Side-chain replacements in a nanobody against AP-4 complex subunit sigma

Target, AP-4 complex subunit sigma: MAIKYFLLVNIRGKTRLSQYYESIPFEERPAMESEIIRKCLSRTEIQCSFVEYKDYKVIYRKYATLFFIVGVDTTENELAILELIHNYVEILDSCFDNVIMFNLDKAHFILDEMVSNGDIVEISKQHILEFVNLLYKQE

Starting nanobody, numbered sequentially rather than by an antibody scheme: QVQLQESGGGLVQAGGSLRLSCAVSGIAAEYLIVYWYRQAPGKQRELVAIIRDYLPPKYADSAKGRFTISRDNTKNTVYLQMDNLKPEDTAVYYCNAGDDEGQYWGQGTQVTVSS

The two are predicted to dock like this:
Amino acid sequence: MAIKYFLLVNIRGKTRLSQYYESIPFEERPAMESEIIRKCLSRTEIQCSFVEYKDYKVIYRKYATLFFIVGVDTTENELAILELIHNYVEILDSCFDNVIMFNLDKAHFILDEMVSNGDIVEISKQHILEFVNLLYKQE
Amino acid sequence: QVQLQESGGGLVQAGGSLRLSCAVSGIAAEYLIVYWYRQAPGKQRELVAIIRDYLPPKYADSAKGRFTISRDNTKNTVYLQMDNLKPEDTAVYYCNAGDDEGQYWGQGTQVTVSS
């Protein structure tokens, strides 16, 4: 699997988290993100979807006010990416039970435990939560 | 602008039932994660229930089996059905909702359960 990037965007189009796994030139990112966000948010009736963009696919799901948007190689399994997004949401929900405004550093850390260099490397909710608990217990 | 308005509180005998309403304006309620909290005099505010569109509702241990949170999208309203009420359920009940940019609170509705 080759994940190109992972974006977390609210319903107003503001990017709250971004992680790039491919070298996309920094000067090209704003225009790309703007177009991708526009395409995904214009389909608000659909809870999950995929869109072709240039030479790759964009897979997204909406959970509450947030869009989880993943750019992937055209050969990627869309169902596996949708499952990744769902697993990420379940983990975030567990970590931020009473606080909707999640800690962005912790959210980014969790994503980094699940995806490395564009590959899914951990899918176990329990393993990730144990890791997060160990890290934040030292504080 | 998102606004929340609670209603449905009142005085009820132990063992009775009440249904609280949280009317949502400014956004479709299904976009929000909606919480019910309660606060008894001299105590800290405690979570009672959570509804969100991507997982089943959650309940505090004190509410499980007696309280039910639900949403009516046609009325844009979130409900808390409270059954088998006990004097220790006496509190001001608040609906709270949020998104990634902030939280919204109602003014609260008083629930009093007499023995």
């Amino acid at each position: 699997m080759a994940i190109k990037y992972f974006l977390l965007v609210n319903i107003r189009g503001k990017t709250r988290l971004s992680q790039y796994y491919e070298s996309i030139p920094f000067e090209e990112r704003p225009a790309m993100e703007s177009e991708i966000i526009r395409k995904c948010l214009s389909r608000t009736e659909i809870q999950c979807s995929f869109v072709e963009y240039k030479d790759y696919k964009v897979i997204y799901r909406k959970y509450a006010t947030l869009f989880f948007i993943v750019g992937v190689d055209t050969t990627e399994n869309e169902l596996a990416i949708l499952e990744l997004i769902h697993n990420y949401v379940e983990i975030l929900d567990s970590c931020f039970d009473n606080v909707i405004m999640f800690n962005l550093d912790k959210a980014h850390f969790i994503l980094d435990e699940m995806v490395s260099n564009g590959d899914i490397v951990e899918i176990s909710k329990q393993h990730i939560l144990e890791f997060v608990n160990l890290l934040y217990k030292q504080e | 602008q998102v606004q929340l308005q609670e209603s449905g509180g009142g005085l009820v005998q132990a063992g009775g039932s009440l249904r609280l309403s949280c009317a949502v304006s400014g956004i479709a309620a299904e976009y929000l994660i909606v919480y019910w909290y309660r606060q008894a005099p001299g105590k800290q505010r405690e979570l009672v229930a959570i509804i969100r569109d991507y997982l089943p509702p959650k309940y505090a241990d004190s509410a499980k089996g007696r309280f039910t949170i639900s949403r009516d999208n046609t009325k844009n309203t979130v409900y808390l059905q409270m059954d088998n009420l006990k004097p220790e359920d006496t509190a001001v009940y608040y609906c709270n909702a949020g998104d990634d940019e902030g939280q919204y609170w109602g003014q609260g509705t008083q629930v009093t359960v007499s023995s």

Every structure and binding outcome here is a computational prediction, and none comes from an experiment.

Does Y54F, in the binder's CDR2, improve complementarity with the target?

Result: No, predicted binding worsens, and the starting design stays. Tyr54 rests against target Tyr63, Val89 and Asp93 and hydrogen-bonds to that aspartate. Phenylalanine keeps the first two contacts but loses Asp93, suggesting that the hydroxyl helps seat the ring.

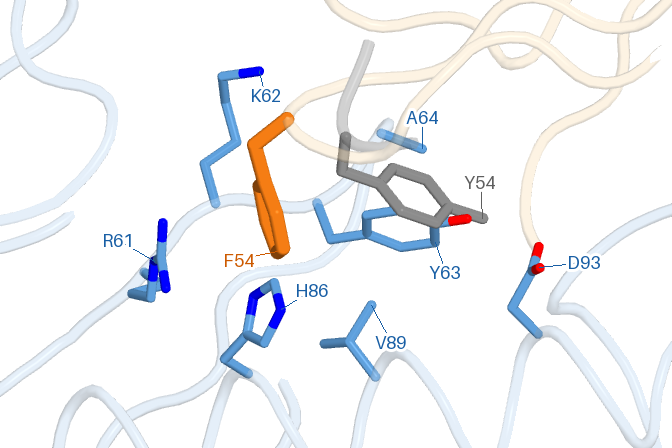
Y54F, with the old side chain gray, the new one orange, and target residues including Tyr63, Val89 and Asp93 blue. Here and below, any dashes link polar atoms that lie close in one sampled model; the text counts only contacts that most of the models share.

Does G98A, in CDR3, strengthen or weaken the complex?

Result: It is predicted to do neither and is set aside. Glycine grazes target Ile100 and alanine grazes target Asn98, so the added methyl group seems to find little to hold.

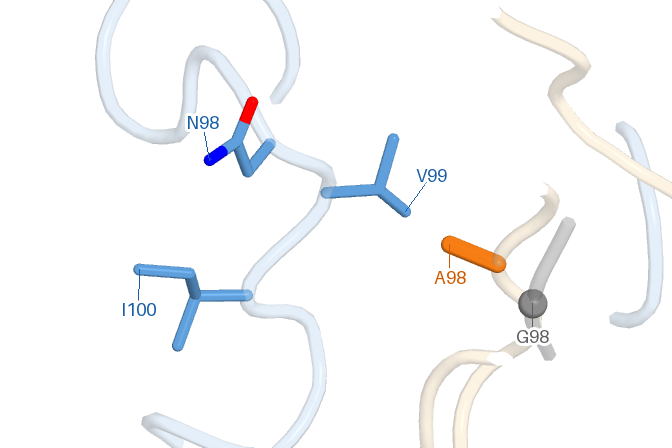
G98A beside target Asn98, Val99 and Ile100.

Suppose Y54V and K58N were present in CDR2. Would the nanobody become a poorer binder?

Result: Yes, a far poorer one by prediction, so both are dropped. No reliable bound arrangement emerges. Valine lacks the ring that lay against target Tyr63 and Val89, and asparagine cannot reproduce the lysine's salt bridge to target Asp93. Either loss could be responsible.

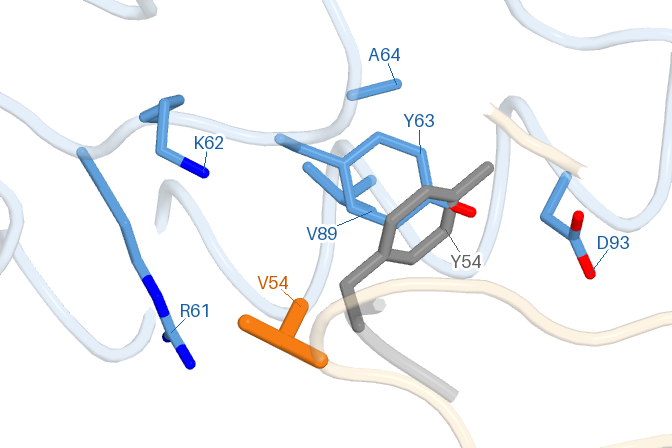
Y54V with target Tyr63, Val89 and Asp93.

Is the design with Y31L in CDR1 and G102E in CDR3 a weaker or stronger partner?

Result: Stronger, the predictions suggest, and it becomes the best design so far. Leucine gives up the tyrosine's packing on target Lys62 and backbone hydrogen bond with target Thr65. Position 102 shifts from brushing target Met101 to brushing Arg12, whose charge may suit glutamate.

Elsewhere, binder Glu101 gains a salt bridge to target Lys14, and binder Lys58 a hydrogen bond to the backbone of target Asp93. Binder Asp53 and Tyr54 lose polar contacts, so the tyrosine's hydrogen bond appears dispensable here. Neither replacement can be credited alone.

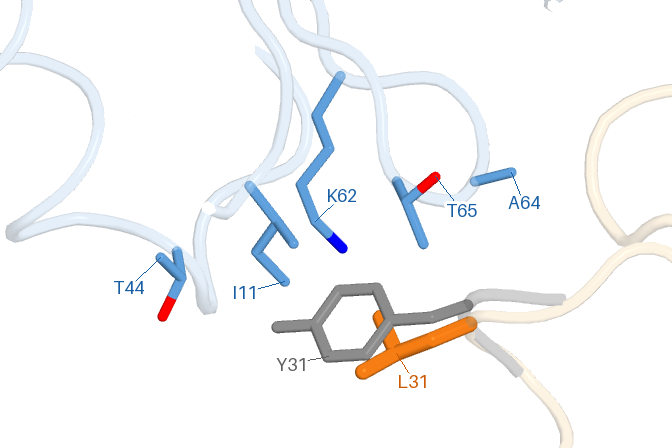
Y31L near target Lys62, Ala64 and Thr65.

What does G98A do to affinity in this new background?

Result: It raises predicted affinity and is kept. Glycine has no lasting contact here, whereas alanine packs against target Val99, and binder Asp100 gains hydrogen bonds to target Thr65. The two preceding replacements may have positioned the loop so that the same methyl group now finds a partner.

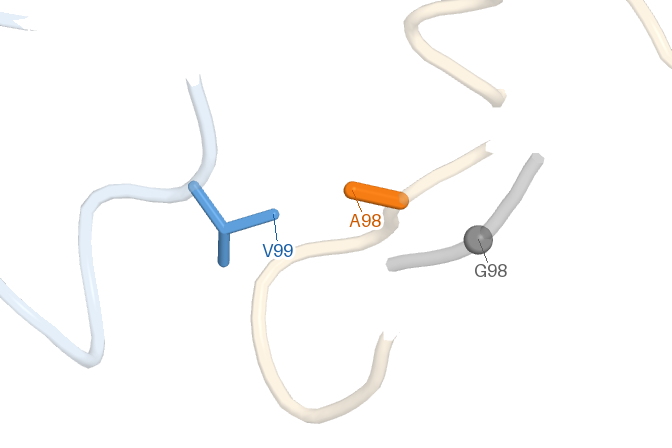
G98A beside target Val99.

Do Y35N, L55E, A98Y and D100Y, spread over all three CDRs, improve complementarity?

Result: No, modelled binding worsens greatly, and none is kept. The binder shifts, and its positions 35, 55 and 98 let go of target Asp97, Asp93 and Val99, respectively. Binder Tyr100 finds packing around target Tyr63 and Leu66 but forfeits the aspartate's salt bridges to target Arg12 and Arg16. The new packing apparently cannot repay the combined losses.

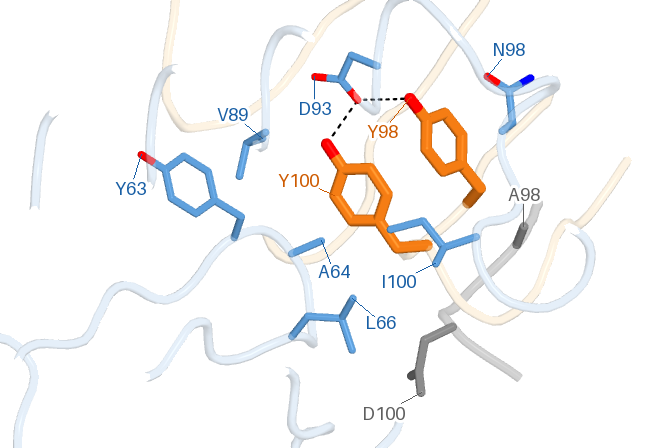
D100Y and A98Y with target Tyr63, Ala64, Leu66 and Asp93.

Does Q103D, in CDR3, strengthen or weaken the complex?

Result: It weakens the predicted complex, so glutamine stays. Gln103 lies against target Phe102, while the shorter, charged aspartate holds no contact. Neighboring binder residues gain salt bridges, but a carboxylate probably suits this aromatic surface poorly.

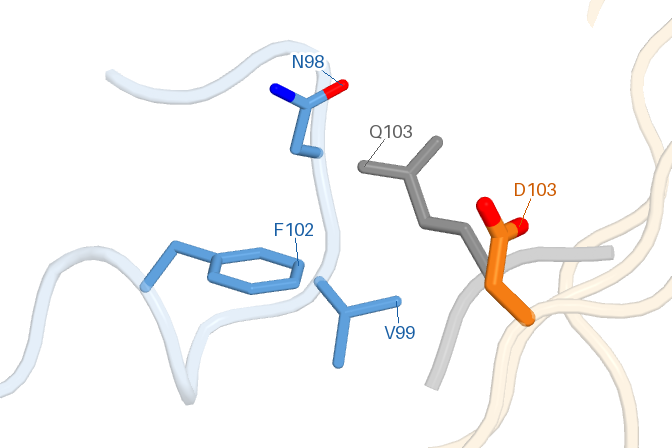
Q103D near target Asn98, Val99 and Phe102.

Suppose L32Y were present in CDR1. Would the nanobody bind more poorly?

Result: No, it is expected to bind about as well as before, and leucine stays. Tyrosine reaches target Thr65 where leucine has no regular partner, but binder Tyr35 loses target Asp97. Gains and losses may cancel.

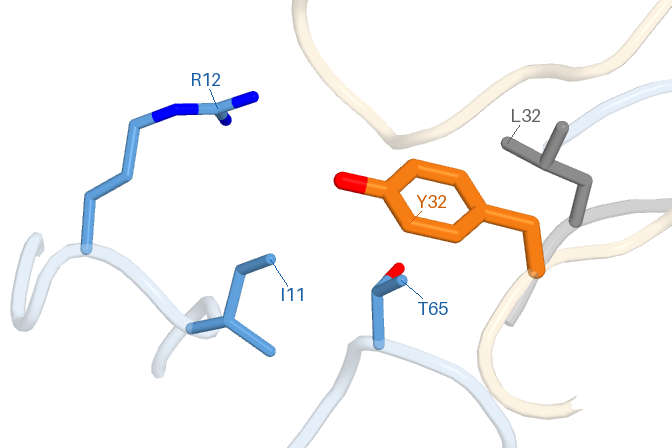
L32Y with target Ile11, Arg12 and Thr65.

Is the design with I50L and Y54K in CDR2 and D99E and E101D in CDR3 a weaker or stronger partner?

Result: Much weaker, as computed, and it is discarded. The binder moves, with Leu50 settling against target Asn98. Binder Lys54 pairs with target Glu45 but loses target Val89 and approaches the like charge of target Arg61. Position 99 trades target Thr65 for a salt bridge to Arg12, while the shortened binder Asp101 loses target Asn10 and Arg12. Preserving a charge need not preserve its contacts.

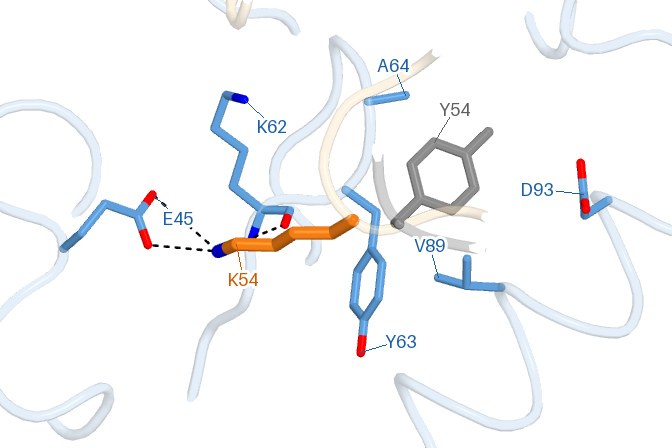
Y54K among target Glu45, Lys62, Tyr63 and Val89.

What does R52H, in CDR2, do to affinity?

Result: It sharply lowers predicted affinity, so arginine stays. Arg52 forms a salt bridge with target Asp93, which the shorter, mostly neutral histidine scarcely reaches. Binder Ala98 also loses target Val99, suggesting that the bridge steadies the wider interface.

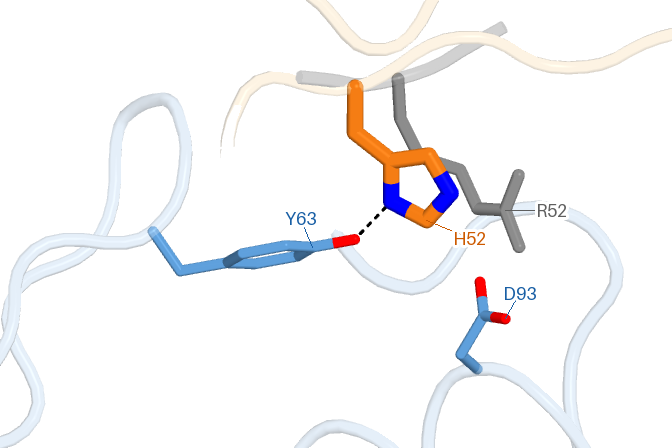
R52H beside target Tyr63 and Asp93.

Do A29L, E30D and L32Y in CDR1, with K58R in CDR2, improve complementarity?

Result: Yes, predicted binding improves, and all four enter the best design so far. The three CDR1 positions make no persistent contact before or after. Arg58 keeps the lysine's salt bridge and hydrogen bond to target Asp93. Elsewhere, binder Tyr35 moves from target Asp97 to the backbone of Val99, binder Ile33 packs against that valine, and framework Tyr37 hydrogen-bonds to target Asn98. The benefit may be indirect and cannot be assigned to one replacement.

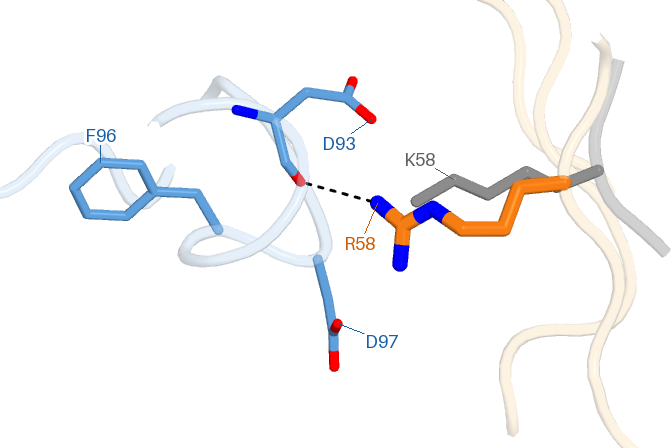
K58R with target Asp93, Phe96 and Asp97.

Does V34M, in CDR1, strengthen or weaken the complex?

Result: Neither, according to the prediction, and valine stays. Neither side chain engages the target, and a new contact between binder Leu47 and target Asp97 brings no evident benefit.

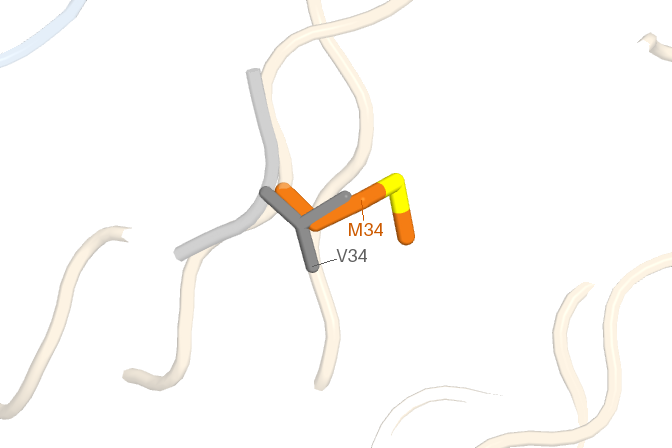
V34M, with no target residue close enough to be drawn.

Suppose R58K in CDR2 and E102G in CDR3 restored the starting residues. Would the nanobody become a poorer binder?

Result: Yes, a poorer one is predicted, so neither reversal is kept. Lysine makes the same contacts with target Asp93 as arginine. Binder Glu102, however, now packs against target Arg12 and forms a salt bridge with it, and glycine does neither. That loss is the likelier cause, though it is not tested alone.

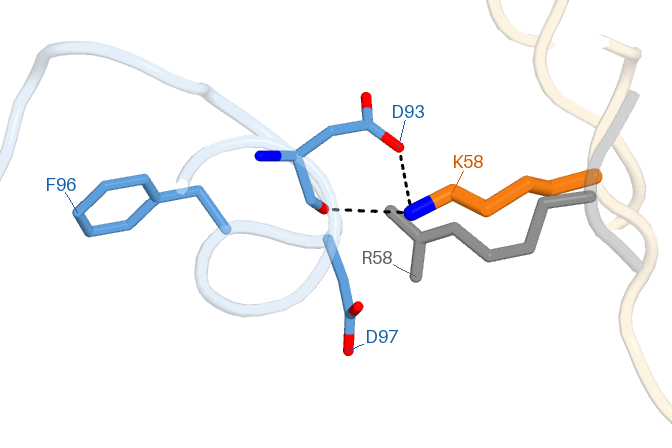
R58K with target Asp93, Phe96 and Asp97.

Is the design with Y35T in CDR1 and Q103W in CDR3 a weaker or stronger partner?

Result: Weaker, as modelled, and both are dropped. Tyr35 packs against target Asn98 and hydrogen-bonds to the backbone of target Val99, whereas threonine only skims the asparagine. Tryptophan loses the glutamine's contact with target Ile100. One side chain may be too short and the other too bulky.

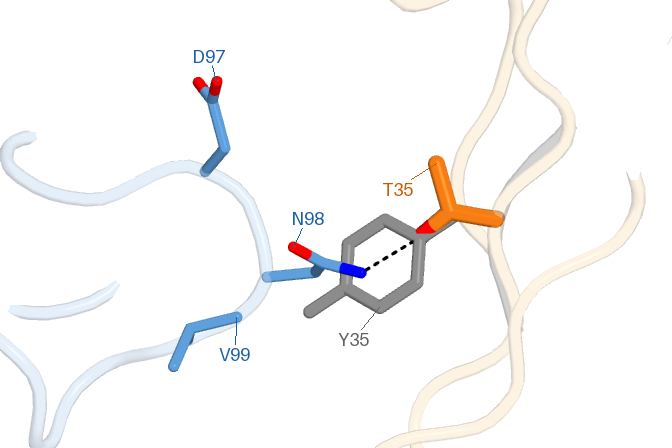
Y35T near target Asp97, Asn98 and Val99.

What do I33Y, Y35L, L55E and D100E, across the three CDRs, do to affinity?

Result: They greatly lower predicted affinity and are rejected. Without a dependable bound structure, explanations are tentative. Glu55 puts negative charge where leucine touched target Glu90 and Asp93. Lengthening binder Asp100 may disturb its bonds to target Asn10, Arg12 and Arg16, and both CDR1 replacements alter partners of target Val99.

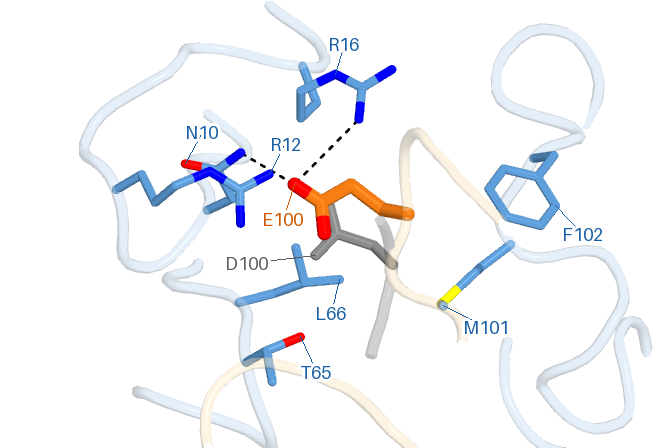
D100E with target Asn10, Arg12, Arg16 and Leu66.

Do I33L, Y35F, R52F and D99F, again spanning the CDRs, improve complementarity?

Result: No, computed binding worsens greatly, and the best design so far stands. The binder cannot be placed with confidence. Phenylalanines at 52 and 99 cannot form the salt bridges to target Asp93 and Arg12, and the CDR1 replacements may loosen the fit around target Val99. The outcome agrees with R52H, although the four effects cannot be separated.

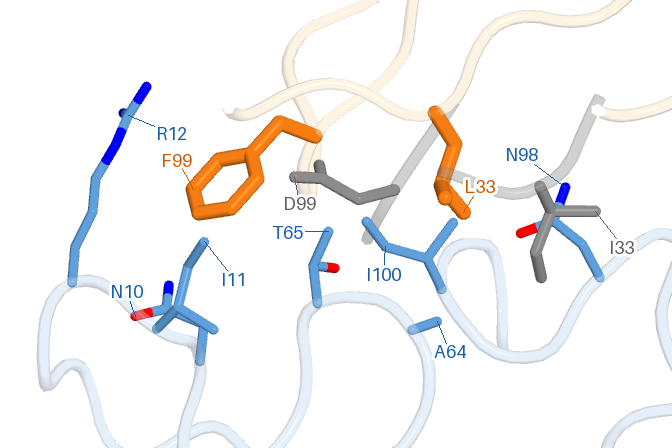
D99F and I33L with target Arg12, Ala64, Thr65 and Ile100.

The best design overall carries A29L, E30D, Y31L, L32Y, K58R, G98A and G102E. It is predicted to bind far better than the start, with moderate confidence in its interface.

Its sequence: QVQLQESGGGLVQAGGSLRLSCAVSGIALDLYIVYWYRQAPGKQRELVAIIRDYLPPRYADSAKGRFTISRDNTKNTVYLQMDNLKPEDTAVYYCNAADDEEQYWGQGTQVTVSS

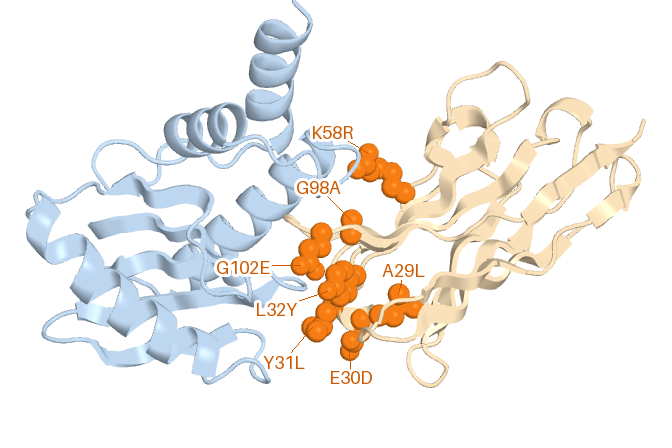
The final complex, with the target pale blue, the binder pale orange and side chains that differ from the start as orange spheres.

The predictions favor a binder that matches two oppositely charged patches. Target Asp93 takes long, positive side chains at binder positions 52 and 58, with the clearest evidence for Arg52. Target Asn10, Arg12, Lys14 and Arg16 take the acidic CDR3 run of Asp99, Asp100, Glu101 and Glu102.

Around these patches, they favor close packing: binder Tyr54 on target Tyr63 and Val89, binder Leu55 beside target Glu90 and Asp93, and binder Ile33, Tyr35, Tyr37 and Gln103 along the target loop from Asn98 to Ile100. Alanine at binder position 98 helps only in a suitable background. They disfavor removing the charge at 52, replacing Tyr54 or putting aspartate at 103. With less certainty, since these changes come in groups, they also disfavor glutamate at 55 and replacing Tyr35 or Asp100.